# Substitutions in a minibinder against a ComF family protein

The target was a ComF family protein from Spirulina.

Target sequence: MTNWWYGLLRLILQGNCPLCDRTAEDLLCSSCLGKLEDCRHPHPYQQGKYFGVLRWGRYDGVLKRAIATMKYENHPELAELLGDELGQLWLSTTTRPLPKMTVVPLPMNPQKRAKRGFDQAELIARSFCDRTKLPCKPQGLLRARETQALFELNPQERKETLKNAFSLGKDFQKRLPRSPILLIDDIYTTGATVQEARRTLKRHQIQVAGVAVVATPQANMKSKTQSGKK

The starting design was a helical minibinder of 79 residues: MSDDDREMAVREALRESPRYRERMERHIGPDAGIFHWGYPLWQVQQHLRRKGLDPLSPANLDRVADEDIDARLRELAAQ

Predicted complex (target, then binder):
Amino acid sequence: MTNWWYGLLRLILQGNCPLCDRTAEDLLCSSCLGKLEDCRHPHPYQQGKYFGVLRWGRYDGVLKRAIATMKYENHPELAELLGDELGQLWLSTTTRPLPKMTVVPLPMNPQKRAKRGFDQAELIARSFCDRTKLPCKPQGLLRARETQALFELNPQERKETLKNAFSLGKDFQKRLPRSPILLIDDIYTTGATVQEARRTLKRHQIQVAGVAVVATPQANMKSKTQSGKK
Amino acid sequence: MSDDDREMAVREALRESPRYRERMERHIGPDAGIFHWGYPLWQVQQHLRRKGLDPLSPANLDRVADEDIDARLRELAAQ
Repeated sequence: MTNWWYGLLRLILQGNCPLCDRTAEDLLCSSCLGKLEDCRHPHPYQQGKYFGVLRWGRYDGVLKRAIATMKYENHPELAELLGDELGQLWLSTTTRPLPKMTVVPLPMNPQKRAKRGFDQAELIARSFCDRTKLPCKPQGLLRARETQALFELNPQERKETLKNAFSLGKDFQKRLPRSPILLIDDIYTTGATVQEARRTLKRHQIQVAGVAVVATPQANMKSKTQSGKK
Repeated sequence: MSDDDREMAVREALRESPRYRERMERHIGPDAGIFHWGYPLWQVQQHLRRKGLDPLSPANLDRVADEDIDARLRELAAQ
């Protein structure tokens, strides 16, 4: 909320929670907000030797519903909430002095962006950067259009299509970043998309230090904690 | 050896170097995590590129002068 007028308007135009359709004084009702908090990842910071993964929560329950509602039920304002939560997590899990990073969202498929009307990873990244004060380069990467559906391709053609899914975006064509990249996405599954983005940036001698995501699947929750590394 | 493997090797060599670890602990602190190491690595690689040296060679980490390492870590610490 950037000014008092916005707060006053919300009181007058009290809306419904996008997750349960009950009356809400804010974006989410108190019940859904509590259930969202229950989705926090018990090990949010996965620190490998070479690549960091920050994950806000488990891709389950109300968090899974919130992501689906944001993406498929046209609620882009949920990206602001989720990005701010991810930013608060970044600040609480990194020590001072804070790491120097440039934030780059993973771009979505352009046809999906046109149909959806927004890019959720970009909106998450902008909100994350508003909270953390890290520089945001929302057009650091560009995703190629898919002119043919992936199901029409054989396995080798699919692999080649994904291999070239990204290119350097306009934010880096004239000026290289002044620090390593922190990638932003909504969901981290196998990491294949992150790996392809990292390879693209590496070809241009741009380092990626890690990724911050809203959710990971339950299978990625097993025992890769910092305390287990020796 | 792929470029991914070489990058992982140079990152490992940086983090295991007593020289770089001591300076990270001095300027940043003992609690520095993987995200803090990103900027020093990036700066070292830029320095090596300017000198025409392979930035993905762990051996070249020893060719960066202590004062250049300290300068870059002071920049990170000043944030």

The target's site combined nonpolar and aromatic residues, including Y45, W90, P99, M101, P180 and A209, with exposed loop backbone and a basic helical patch at R198, R199 and K202. Binder helix 3 made most of the contacts, flanked by helices 1, 2 and 5. All structures, and all effects on binding, were computed rather than measured.

## R49A

The R49A variant ranked about level with the starting design. In helix 3, arginine had packed against and hydrogen-bonded to target Q205, whereas alanine made no lasting contact. That interaction appeared dispensable, but the starting design was retained.

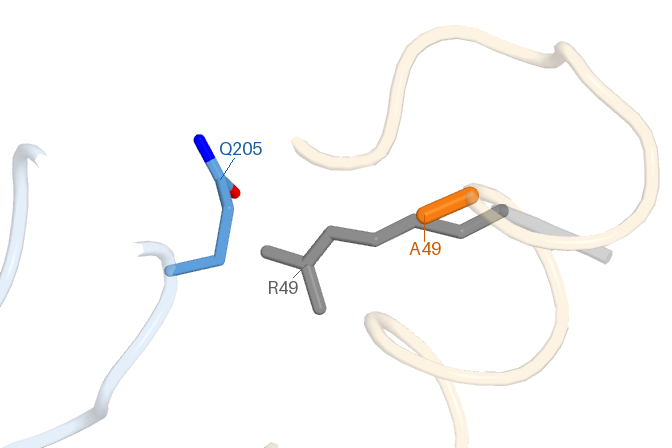
R49A beside target Q205, with the old side chain gray, the new one orange and the target's residues blue. Only one of the repeated predictions is pictured each time, with dashes for its possible hydrogen bonds; the text counts only contacts that most of the models share.

## R15D

R15D, in helix 1, ranked lower than the starting design. Arginine had only grazed target K49, yet the aspartate variant could not be placed confidently on the target. So marginal a contact did not explain the decline.

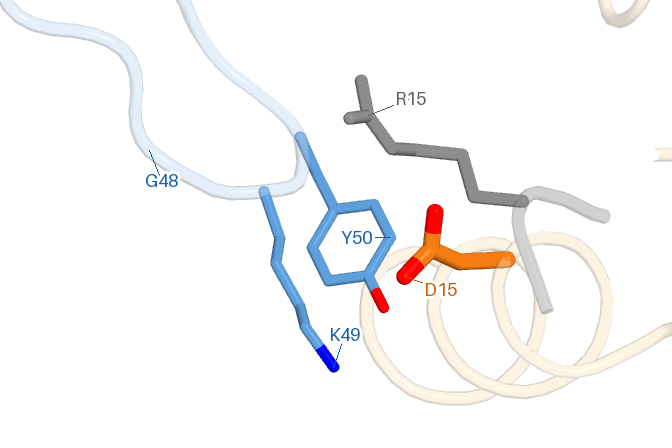
R15D with target G48, K49 and Y50.

## F35H

F35H was predicted to be harmful. This helix 3 phenylalanine had nestled among target Y45, W90, P99, M101, L182 and A209, and no reliable pose emerged with histidine. A smaller, more polar ring probably suited the hydrophobic pocket poorly.

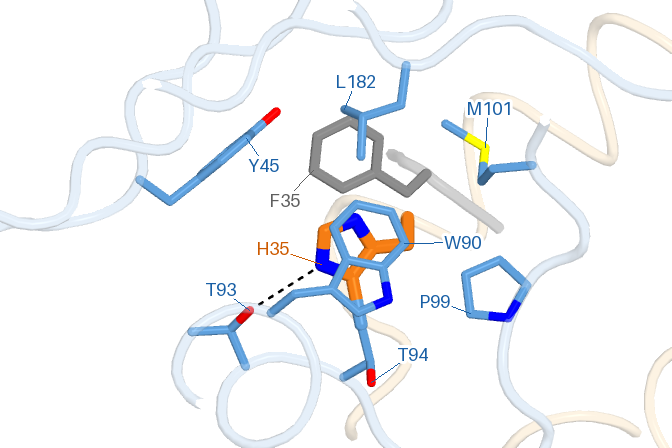
F35H with target Y45, W90, P99, M101 and L182.

## E7F

The E7F variant was expected to be a weaker binder than the starting design. Glutamate in helix 1 had formed salt bridges with target R198 and K202. Phenylalanine could not pair with these charges, which may explain why the binder's placement became uncertain.

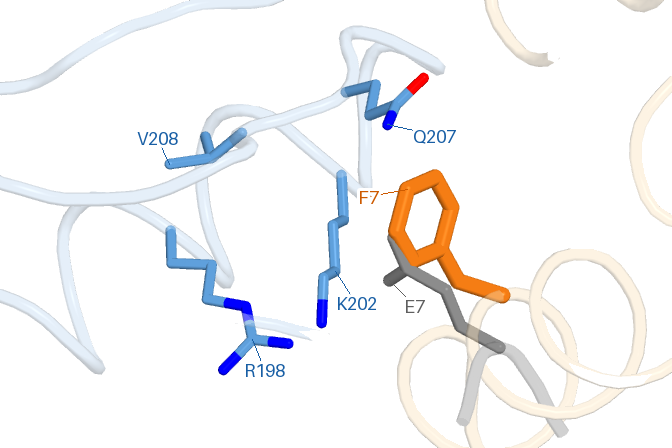
E7F near target R198 and K202.

## W42Y

W42Y ranked higher and became the best design so far. In helix 3, tryptophan had rested on target R178, P180 and Q207. Tyrosine kept these contacts, added packing against target P177 and S179, and hydrogen-bonded to the P177 backbone. Binder Q43 also gained a hydrogen bond to the backbone of target R178. The slimmer, hydroxyl-tipped ring apparently matched this loop better.

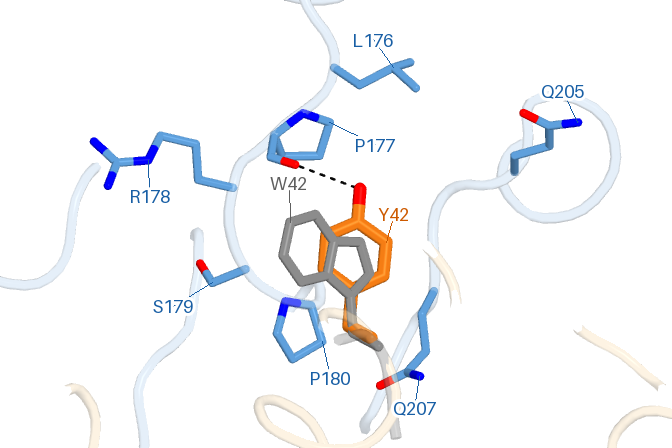
W42Y with target P177, R178, S179, P180 and Q207.

## F35A

F35A ranked far below the W42Y design. Alanine removed the ring that had lain against target Y45, W90, P99 and M101, and the modelled complex was unreliable. Together with F35H, this suggested that the pocket required both bulk and nonpolar character.

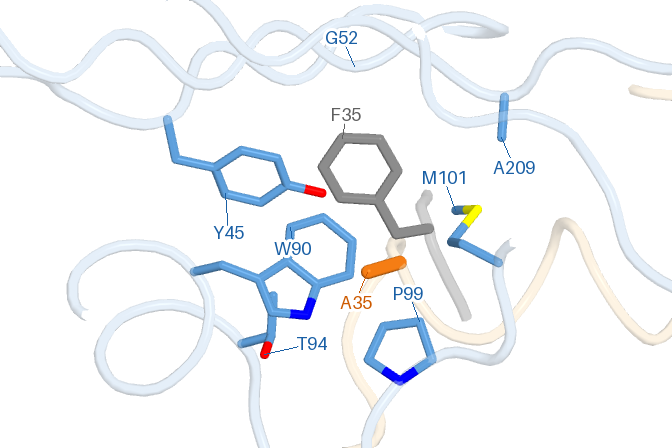
F35A laid onto the earlier design's pose, with target Y45, W90, P99 and M101.

## L76G

L76G was predicted to be very harmful. Leucine in helix 5 had packed against target P99 and K100; with glycine, no convincing arrangement was found. Glycine removed that packing surface and, being flexible, may also have loosened the helix.

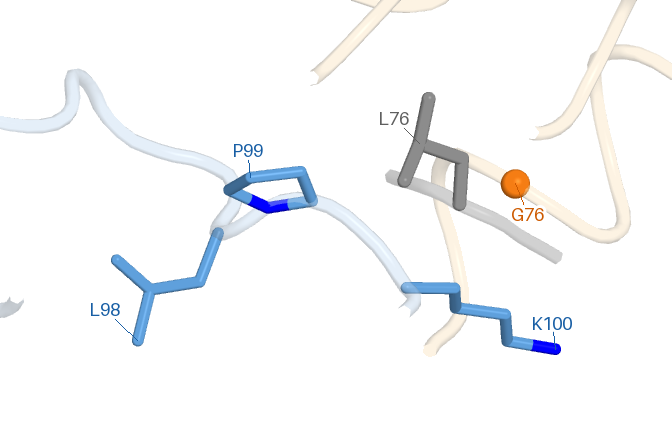
L76G with target L98, P99 and K100.

## G38F

Adding G38F gave a variant expected to be a much stronger binder, and G38F+W42Y became the best design so far. Glycine in helix 3 had only brushed target P180 and Q207, whereas phenylalanine packed against both and reached target A209. The ring probably filled unused space.

Elsewhere, binder D4 gained packing against target Y50, while binder R11, I34 and F35 lost packing against target Q207, F51 and G52, respectively. The gains evidently outweighed these losses.

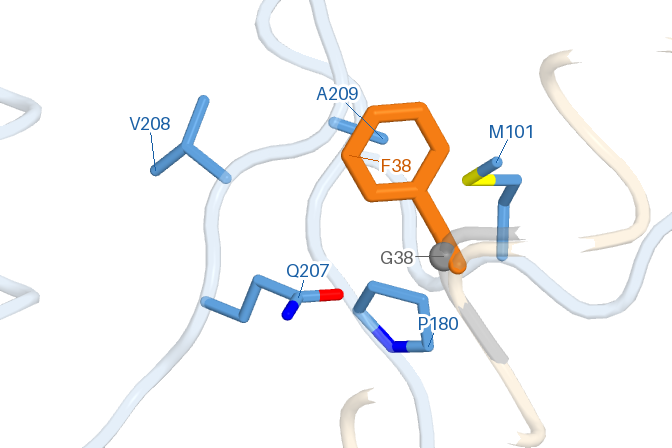
G38F with target P180, Q207 and A209.

## R11Y

R11Y ranked lower than G38F+W42Y. In helix 1, arginine had hydrogen-bonded to the backbone of target Y50, despite lying near the like charge of target R198. Tyrosine held no steady contact, so losing the bond seemingly cost more than relieving the repulsion saved.

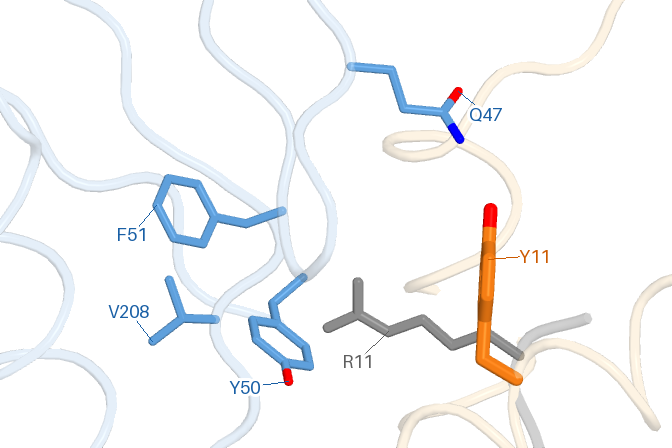
R11Y with target Q47, Y50, F51 and V208.

## Y42F

A much weaker binder was predicted for Y42F. Phenylalanine preserved packing against target R178, S179, P180 and Q207, but lost the contact with target I206 and the hydrogen bond to the P177 backbone. Binder Q43's bond to target R178 also disappeared. Since only a hydroxyl was removed, that group probably accounted for much of tyrosine's advantage, over tryptophan as well.

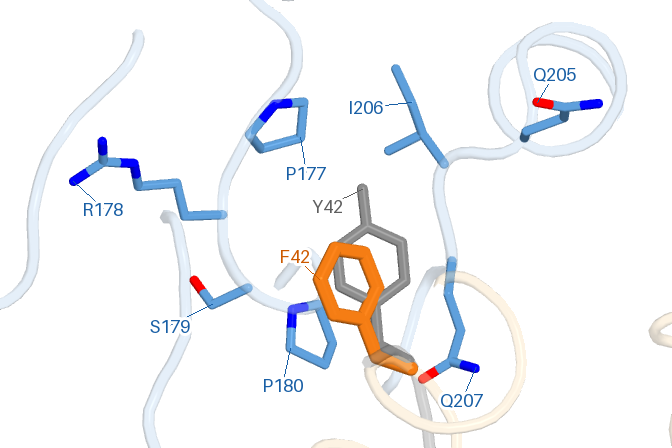
Y42F with target P177, R178, P180, I206 and Q207.

## A77V

A77V, in helix 5, ranked far lower than the best design so far. Alanine and valine each scarcely reached target P97, and binder H36 gained packing against target T95. These contacts did not explain the drop, although valine's lower helix propensity may have contributed.

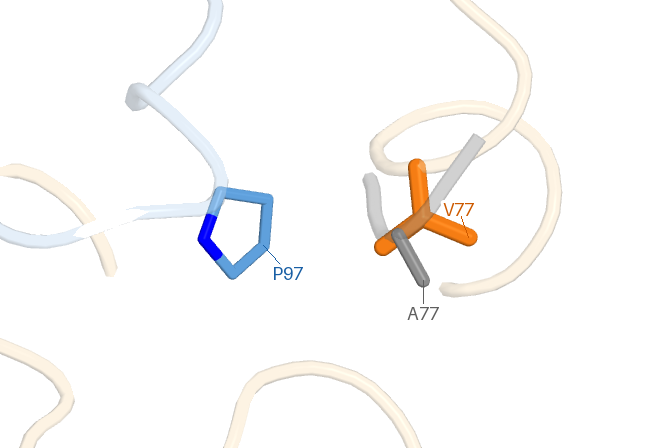
A77V beside target P97.

## E75L

The E75L substitution, also in helix 5, was predicted to be harmful. Both side chains made only glancing contact with target K100, leaving the cause unclear. One possibility was the loss of a longer-range attraction between glutamate and that lysine.

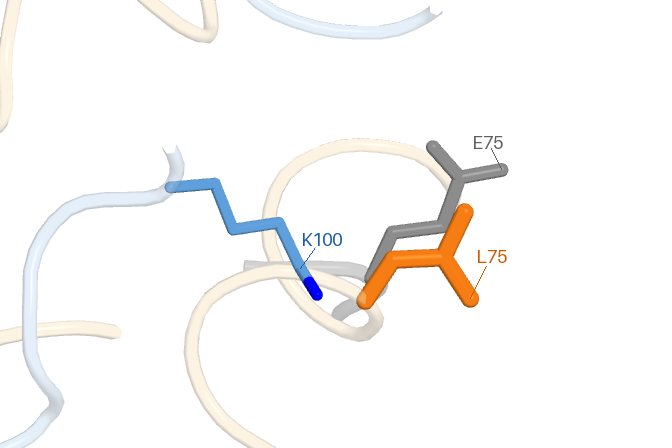
E75L beside target K100.

## Y39R

With Y39R, the design ranked much lower. The helix 3 tyrosine had lain against target K100, S179 and P180, but the arginine variant had no well-defined position. A flexible cation probably replaced the ring poorly and may have been repelled by the lysine.

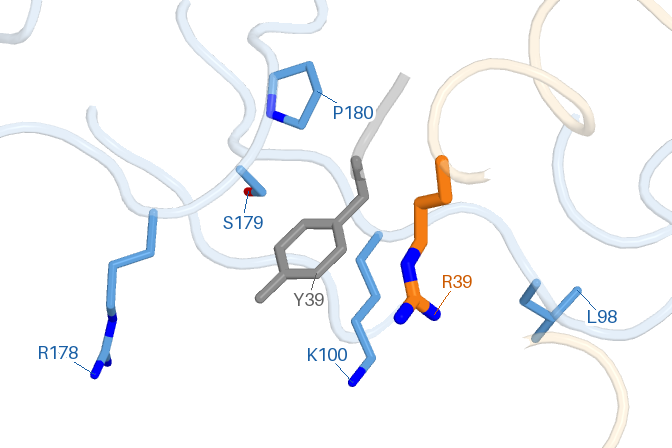
Y39R with target K100, R178, S179 and P180.

## H36V

H36V was expected to weaken binding greatly. Histidine in helix 3 had hydrogen-bonded to the backbone of target T95 and P97 and packed against P99. Valine kept only the packing, and binder L76 lost its own contact with that proline. This loop appeared to need a polar partner as well as a surface to cover it.

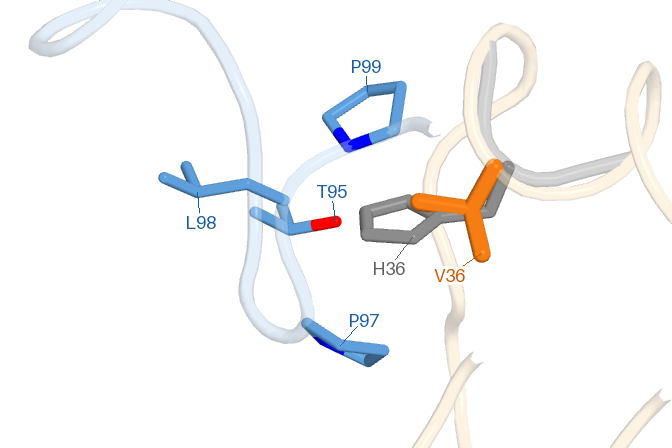
H36V with target T95, P97 and P99.

## I28L

The I28L variant ranked far below G38F+W42Y. In helix 2, both isomers packed against target P97, so the contacts offered no explanation. Their different branching may have altered the fit there or within the binder.

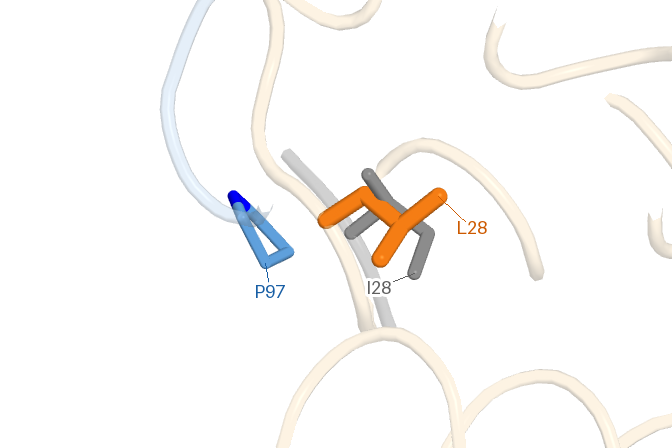
I28L beside target P97.

## D4M

D4M was predicted to be very harmful. Aspartate in helix 1 had packed against target Y50 and formed salt bridges with target R198 and K202; methionine merely skimmed K202. Binder F35 and H36 gained some packing, while binder L41 and Y42 lost some. As with E7F, removing an acid from the basic patch was the likeliest cause.

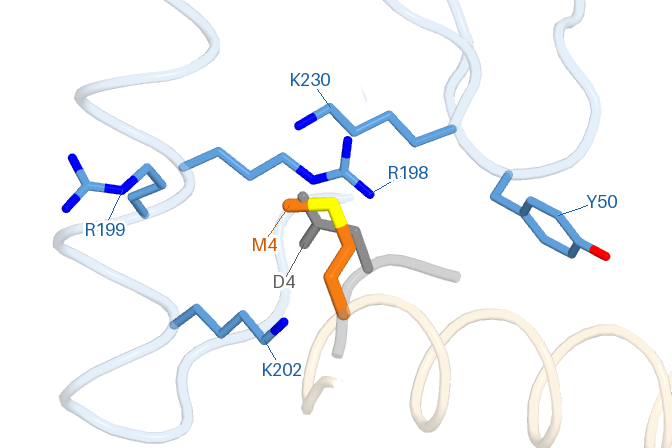
D4M with target Y50, R198, R199 and K202.

## The final design: G38F+W42Y

The best design overall was G38F+W42Y, which ranked far higher than the start and had a confidently predicted interface.

Final sequence: MSDDDREMAVREALRESPRYRERMERHIGPDAGIFHWFYPLYQVQQHLRRKGLDPLSPANLDRVADEDIDARLRELAAQ

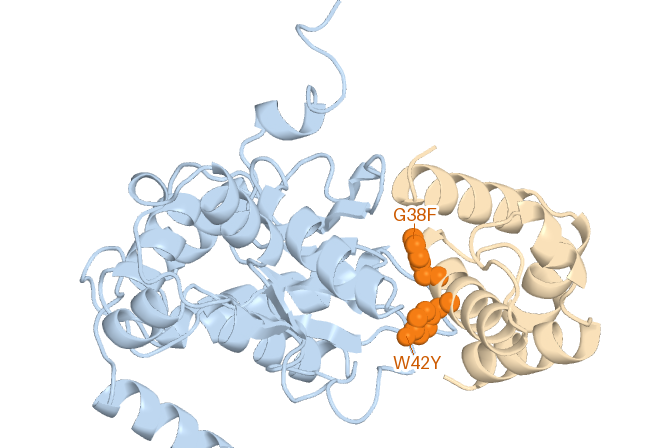
The final complex, with the target pale blue, the binder pale orange and the G38F and W42Y side chains as orange spheres.

## What the target wants from a binder

The predictions favored an aromatic face on binder helix 3. F35 filled the pocket around target W90, F38 covered target P180, Q207 and A209, and Y39 lay against target K100 and P180. They also favored side chains that hydrogen-bonded to loop backbone: histidine at binder position 36 for target T95 and P97, tyrosine at 42 for target P177, and arginine at 11 for target Y50.

Around this core, the preferred design kept acids at positions 4 and 7, facing the target's basic helix, and nonpolar I28 and L76 against target P97 and P99, respectively. Binder position 49 tolerated alanine.

The predictions argued against shrinking F35 or making it polar, placing arginine at 39 or glycine at 76, and removing the salt bridges or backbone hydrogen bonds. Nor was a light contact or a conservative change any assurance of safety, since R15D, E75L, A77V and I28L all ranked lower, the last two by a wide margin.